# Mutating a nanobody against a recombinase domain-containing protein

A helix-borne tryptophan, with aliphatic side chains nearby and charged ones around the edges, marks this site on a recombinase domain-containing protein from Acidobacteriota. The binder is a nanobody. All structures and outcomes here are computed predictions, and no binding has been measured.

Target sequence, possibly a single domain of the protein: MSKRTERERQAIQGPVDTTQIQKRADSGWRMVAVEWEREVDAEAPVREEPPFGMRLEPETASLELNPNEWQALILMMDMTVQEGPYWTIAEELNRRGYRTRNGDPWTPISVFQMLPRLIELGPRIFATDEWKKRRQQLHHAGD

Starting nanobody: QVQLQESGGGLVQAGGSLRLSCAASGNLDSRSVRGWYRQAPGKEREFVAAILWDGGTVYADSVKGRFTISRDNAKNTVYLQMNSLKPEDTAVYYCASILNGYWGQGTQVTVSS

Residues are numbered sequentially along each chain, without an antibody numbering scheme. Each mutant is compared with the parent sequence, meaning the best design up to that point.

## Mutant 1

What happens when the nanobody receives p.Asp54Leu and p.Tyr59Arg, both in CDR2?

Result: The pair is predicted to be deleterious, and the parent sequence is kept. Asp54 lies against the target's Arg124 and forms a salt bridge with it, while Tyr59 only grazes the target's Arg55 and Pro67. The mutant cannot be placed reliably. Leucine has no charge to offer an arginine, and the new Arg59 might repel Arg55, but the two effects cannot be separated.

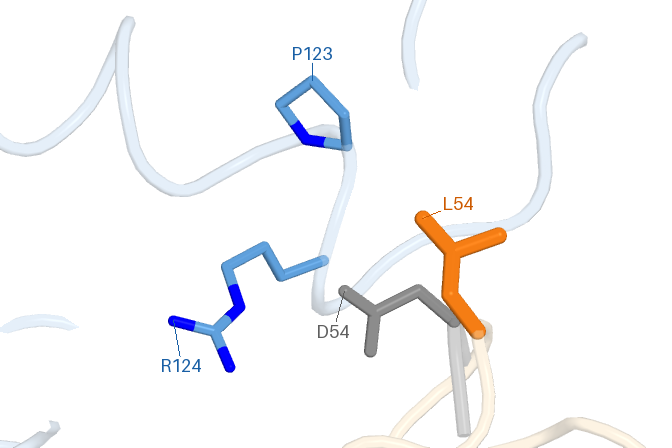
The p.Asp54Leu mutation, laid onto the parent's pose near Pro123 and Arg124, with the old side chain gray, the new one orange and target residues blue. The close-ups each come from a single predicted structure, whose polar contacts are dashed; the text counts only contacts that most of the models share.

## Mutant 2

How does p.Val33Gly, in CDR1, affect the design?

Result: It is predicted to be strongly beneficial and becomes the parent sequence. Val33 touches the target's Ile125, whereas glycine makes no consistent contact. Meanwhile CDR3 adjusts: Ile98 takes over from Leu99 against the target's Ile74, and Asn100 gains a backbone hydrogen bond to the target's Asp78. Valine branches close to the backbone, so its removal may let the neighboring loop settle differently.

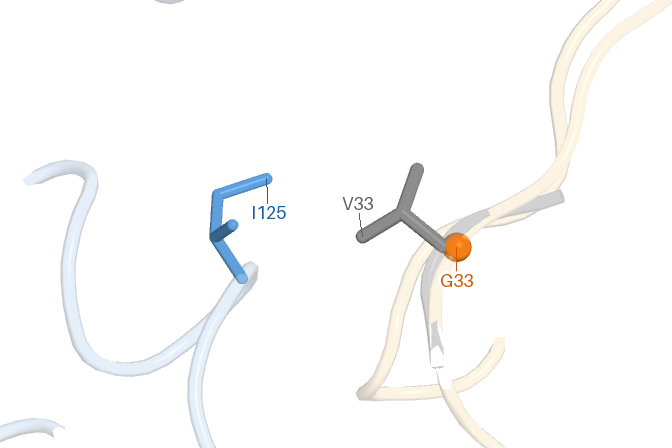
The p.Val33Gly mutation beside the target's Ile125.

## Mutant 3

What follows from combining p.Asp54Trp in CDR2 with p.Ile98Val in CDR3?

Result: A strongly deleterious effect is predicted, so neither mutation is retained. In the parent sequence, Asp54 holds the target's Arg124 through both a salt bridge and a backbone hydrogen bond, and Ile98 rests on the target's Trp70 and Ile74. The mutant has no dependable binding geometry. Tryptophan replaces a charge with bulk, and valine shortens a hydrophobic contact; either could be responsible.

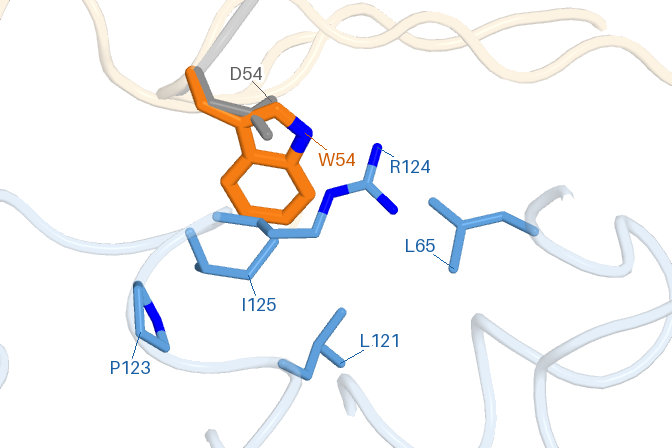
The p.Asp54Trp mutation, superimposed on the parent's pose, with the target's Leu65, Leu121, Pro123, Arg124 and Ile125.

## Mutant 4

What does p.Ile98Gly do by itself in CDR3?

Result: This mutation is predicted to be highly deleterious and is dropped. Ile98 provides a nonpolar surface for the target's Trp70 and Ile74, and with glycine the complex is no longer modelled with confidence. Removing the side chain probably leaves a gap and makes CDR3 more flexible.

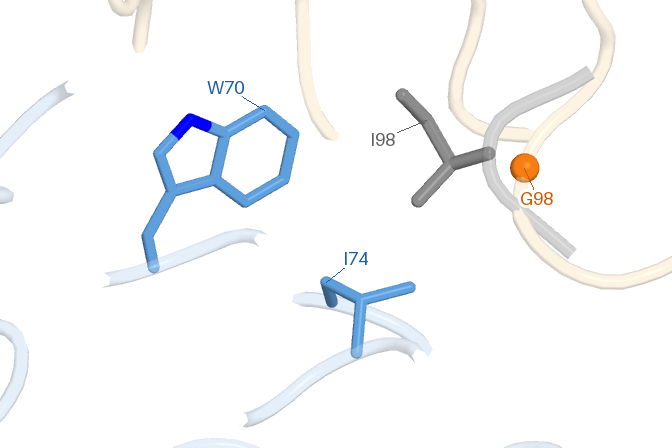
The p.Ile98Gly mutation, laid onto the parent's pose, facing the target's Trp70 and Ile74.

## Mutant 5

How does the nanobody respond to p.Val58Phe in CDR2 together with p.Ile98Trp in CDR3?

Result: Together they are predicted to be strongly deleterious, leaving the parent sequence in place. Val58 sits against the target's Leu65, Pro67 and Trp70, and Ile98 meets Trp70 and Ile74. With both enlarged, no clear docking emerges. The aromatic rings preserve hydrophobic character but may crowd Trp70, although this mutant cannot show which ring matters more.

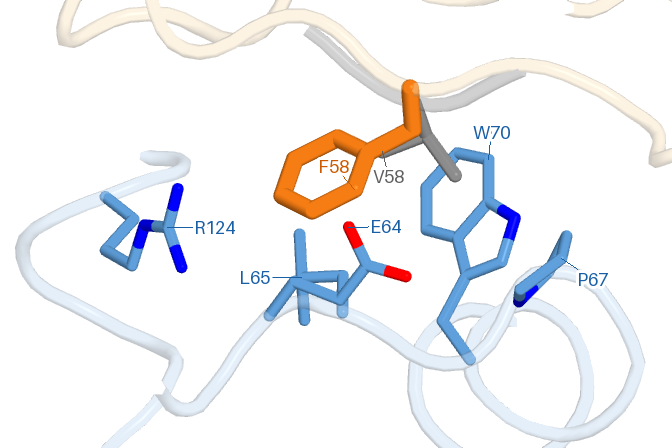
The p.Val58Phe mutation, overlaid on the parent's pose, among the target's Glu64, Leu65, Pro67, Trp70 and Arg124.

## Mutant 6

What is the effect of p.Leu99Met in CDR3?

Result: The mutation is predicted to be beneficial and is carried forward alongside Gly33. Leu99 contacts the target's Asp78, Ile125 and Phe126. Methionine keeps the first two and reaches the target's Met77 in place of Phe126. Similarly nonpolar but longer and unbranched, it can plausibly follow the surface between the target's helices more closely.

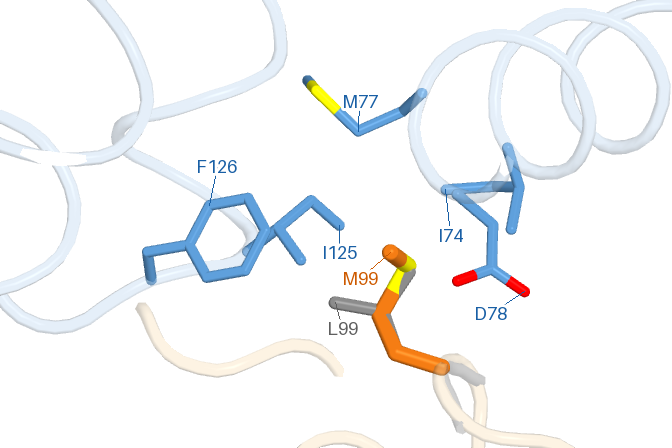
The p.Leu99Met mutation with the target's Ile74, Met77, Asp78, Ile125 and Phe126.

## Mutant 7

How does p.Leu52Phe, in CDR2, compare with the parent sequence?

Result: It is predicted to be highly deleterious and is not adopted. Leu52 fits between the target's Trp70 and Arg124, whereas the phenylalanine mutant finds no convincing position on the target. An aromatic ring can in principle stack with either residue, but here it may be too wide and rigid for the space.

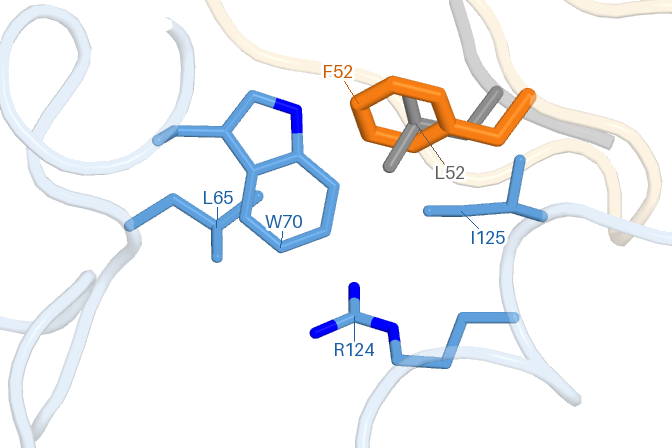
The p.Leu52Phe mutation near the target's Leu65, Trp70, Arg124 and Ile125.

## Mutant 8

What comes of p.Gly56Arg, also in CDR2?

Result: The prediction is strongly deleterious, and glycine stays. Gly56 only brushes the target's Arg124, yet with arginine the arrangement of the complex becomes uncertain. A long positive side chain could repel Arg124, or the loop may need a backbone conformation that glycine adopts most easily. A residue with little contact is not necessarily free to change.

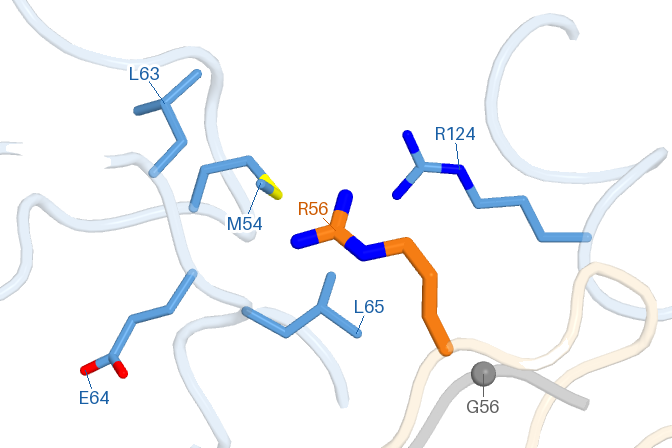
The p.Gly56Arg mutation with the target's Met54, Leu63, Glu64, Leu65 and Arg124.

## Mutant 9

What changes with p.Ala50Leu in CDR2?

Result: This mutation is predicted to be deleterious, so the parent sequence stands. Leucine touches the target's Trp70 just as alanine does, but the nanobody's Phe47 and Ile98 both lose their contacts with that ring. The larger side chain seems to hold Trp70 away from its other partners.

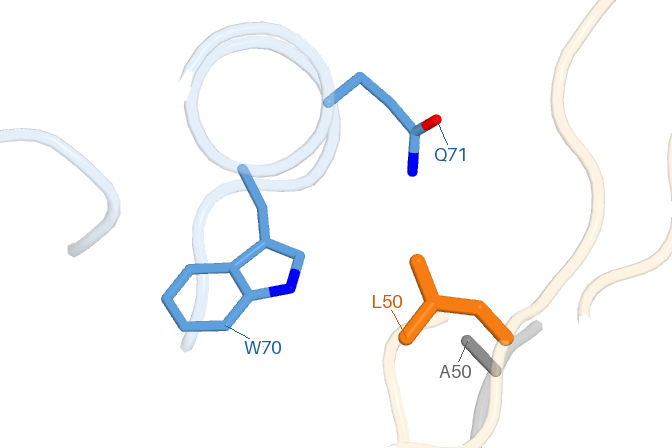
The p.Ala50Leu mutation next to the target's Trp70 and Gln71.

## Mutant 10

How do p.Gly33Leu in CDR1 and p.Asn100Gln in CDR3 fare together?

Result: The combination is predicted to be beneficial and forms the new parent sequence, with Met99 retained. Gly33 has no stable partner, while Leu33 reaches the target's Trp70 and Ile125. Asn100 by now only skims the target's Asp78, and Gln100 makes no lasting contact. Three nanobody contacts disappear: the hydrogen bond from Tyr37 to Gln71, Phe47 against Pro67, and Ile98 against Trp70.

The new hydrophobic bridge is a plausible source of the gain, but neither mutation is tested alone. Smaller is evidently not always better at position 33. Leucine branches farther from the backbone than the original valine and may fill the space with less crowding.

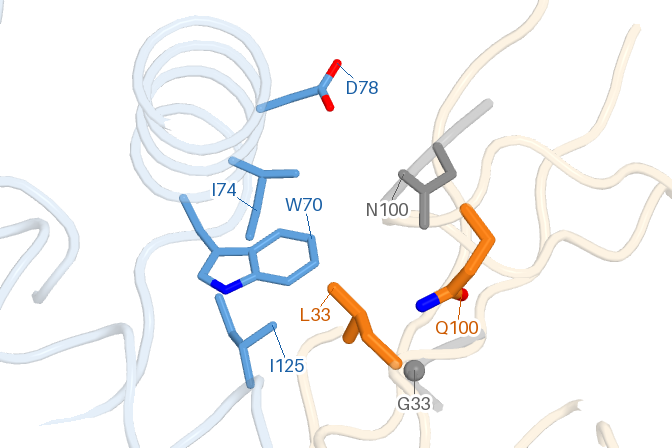
The p.Gly33Leu and p.Asn100Gln mutations with the target's Trp70, Ile74, Asp78 and Ile125.

## Mutant 11

What does p.Val58Trp in CDR2 do as a single mutation?

Result: A highly deleterious outcome is predicted, and valine remains. The contacts of Val58 with the target's Leu65, Pro67 and Trp70 give way to a complex that cannot be modelled reliably. Tryptophan probably overfills this spot, a reading consistent with the earlier double mutant containing Phe58.

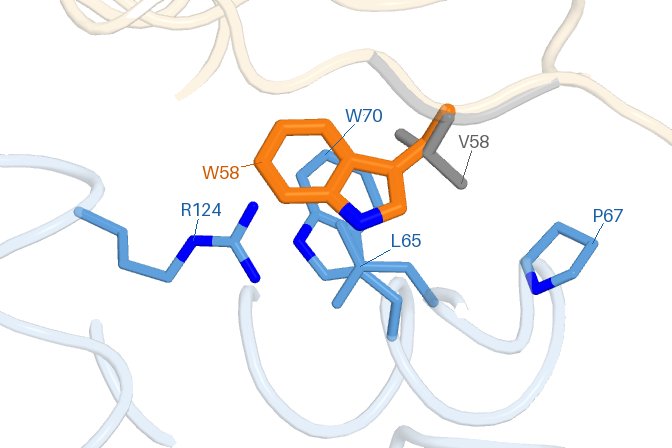
The p.Val58Trp mutation, laid onto the parent's pose, with the target's Leu65, Pro67, Trp70 and Arg124.

## Mutant 12

What is the consequence of p.Thr57Ser in CDR2?

Result: It is predicted to be essentially neutral, and the parent sequence is unchanged. Threonine and serine both make only marginal contact with the target's Leu65. The mutation keeps the hydroxyl and removes a methyl group that apparently contributes little.

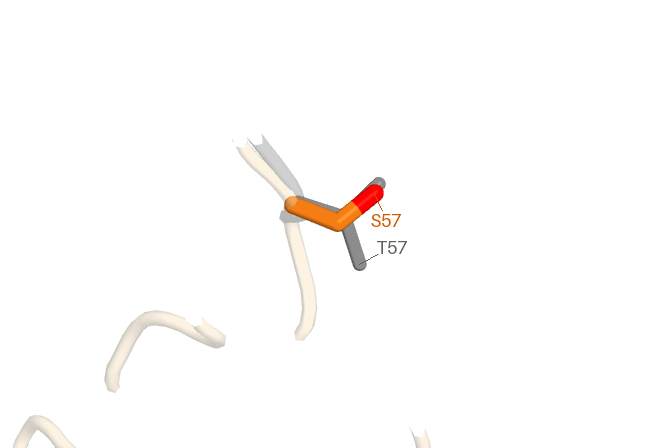
The p.Thr57Ser mutation, with no target residue near enough to be drawn.

## Mutant 13

How does the design respond to p.Met99Asn in CDR3?

Result: The mutation is predicted to be strongly deleterious and is discarded. In the current parent sequence, Met99 lies against the target's Met77, Asp78 and Phe126; with asparagine, the nanobody's placement is unresolved. A short polar amide is probably a poor match for this largely nonpolar patch, which accommodates both leucine and methionine.

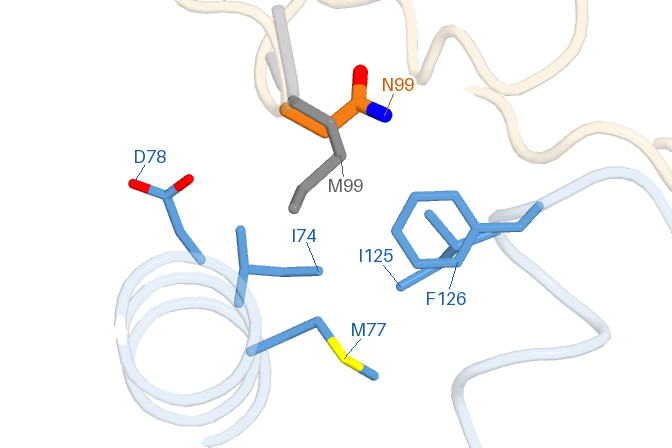
The p.Met99Asn mutation, superimposed on the parent's pose, with the target's Ile74, Met77, Asp78, Ile125 and Phe126.

## Mutant 14

What happens with p.Asp54Asn in CDR2?

Result: This change is predicted to be highly deleterious, so aspartate is kept. Asp54 engages the target's Arg124 through close contact, a backbone hydrogen bond and a salt bridge, and the asparagine mutant yields no trustworthy complex. Asparagine nearly matches aspartate in size and shape, which points to the negative charge as the important feature. The double mutants with Leu54 and Trp54 fit that inference.

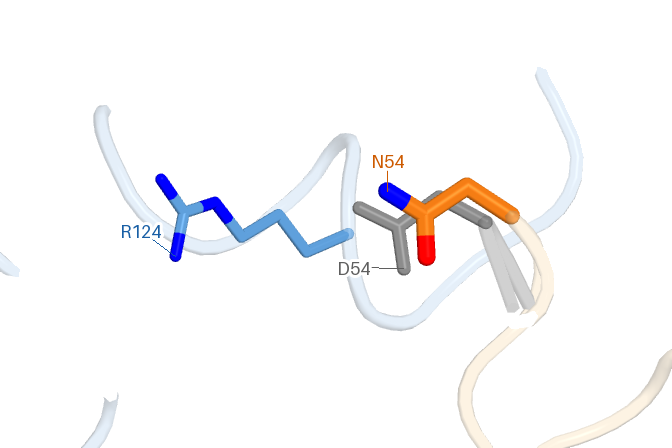
The p.Asp54Asn mutation opposite the target's Arg124.

## Mutant 15

What is the effect of p.Ala50Pro in CDR2?

Result: Proline is predicted to be strongly deleterious and is not retained. It touches the target's Trp70 as alanine does, so the contacts do not explain the result. Its ring restricts the backbone and removes an amide hydrogen, which may disturb the strand leading into the CDR2 loop.

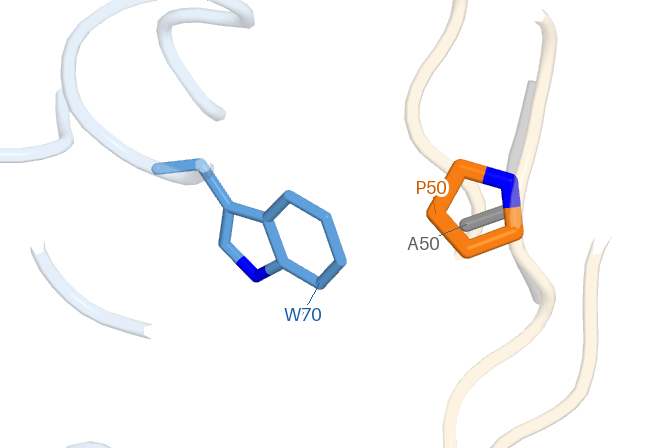
The p.Ala50Pro mutation beside the target's Trp70.

## The final design

The best design is mutant 10, which differs from the start by p.Val33Leu, p.Leu99Met and p.Asn100Gln. It is predicted to be much better than the starting nanobody, and its interface is modelled with confidence.

Final sequence: QVQLQESGGGLVQAGGSLRLSCAASGNLDSRSLRGWYRQAPGKEREFVAAILWDGGTVYADSVKGRFTISRDNAKNTVYLQMNSLKPEDTAVYYCASIMQGYWGQGTQVTVSS

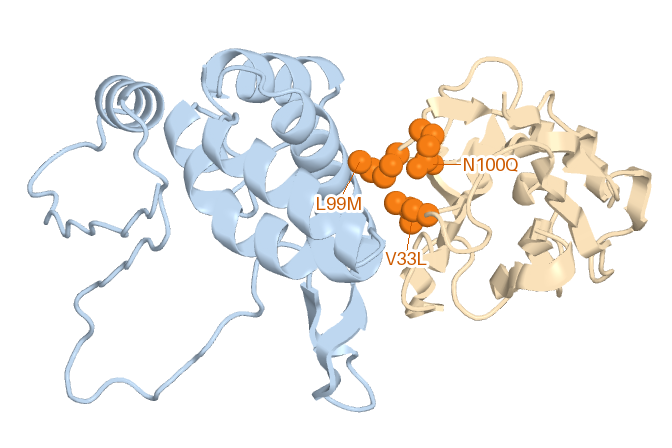
The whole final complex, with the target pale blue, the nanobody pale orange and the side chains that differ from the start as orange spheres.

## What the target wants from a binder

The predictions favor a closely fitted hydrophobic surface around the target's Trp70, supplied by the nanobody's Leu33, Phe47, Ala50, Leu52 and Val58. Position 50 does best with alanine, and positions 52 and 58 with moderate aliphatic side chains. Leucine at 33 also reaches the target's Ile125, though its benefit is seen only together with Gln100.

At the target's Arg124, they favor a negative charge from Asp54, accompanied by backbone hydrogen bonds from Trp53 and Asp54. Trp53 also covers the target's Ile125, Phe126 and Ala127. Framework salt bridges join Asp61 to the target's Arg55, and Lys64 to its Glu57 and Glu64, although these positions and Phe47 and Trp53 are never mutated.

In CDR3, a long, flexible, nonpolar side chain at 99 best suits the target's Met77 and Phe126. Isoleucine remains preferred at 98, despite making no steady target contact in the final model.

The predictions argue against aromatic bulk at 52 or 58, leucine or proline at 50, loss of the charge at 54, arginine at 56, glycine at 98 and a short polar residue at 99.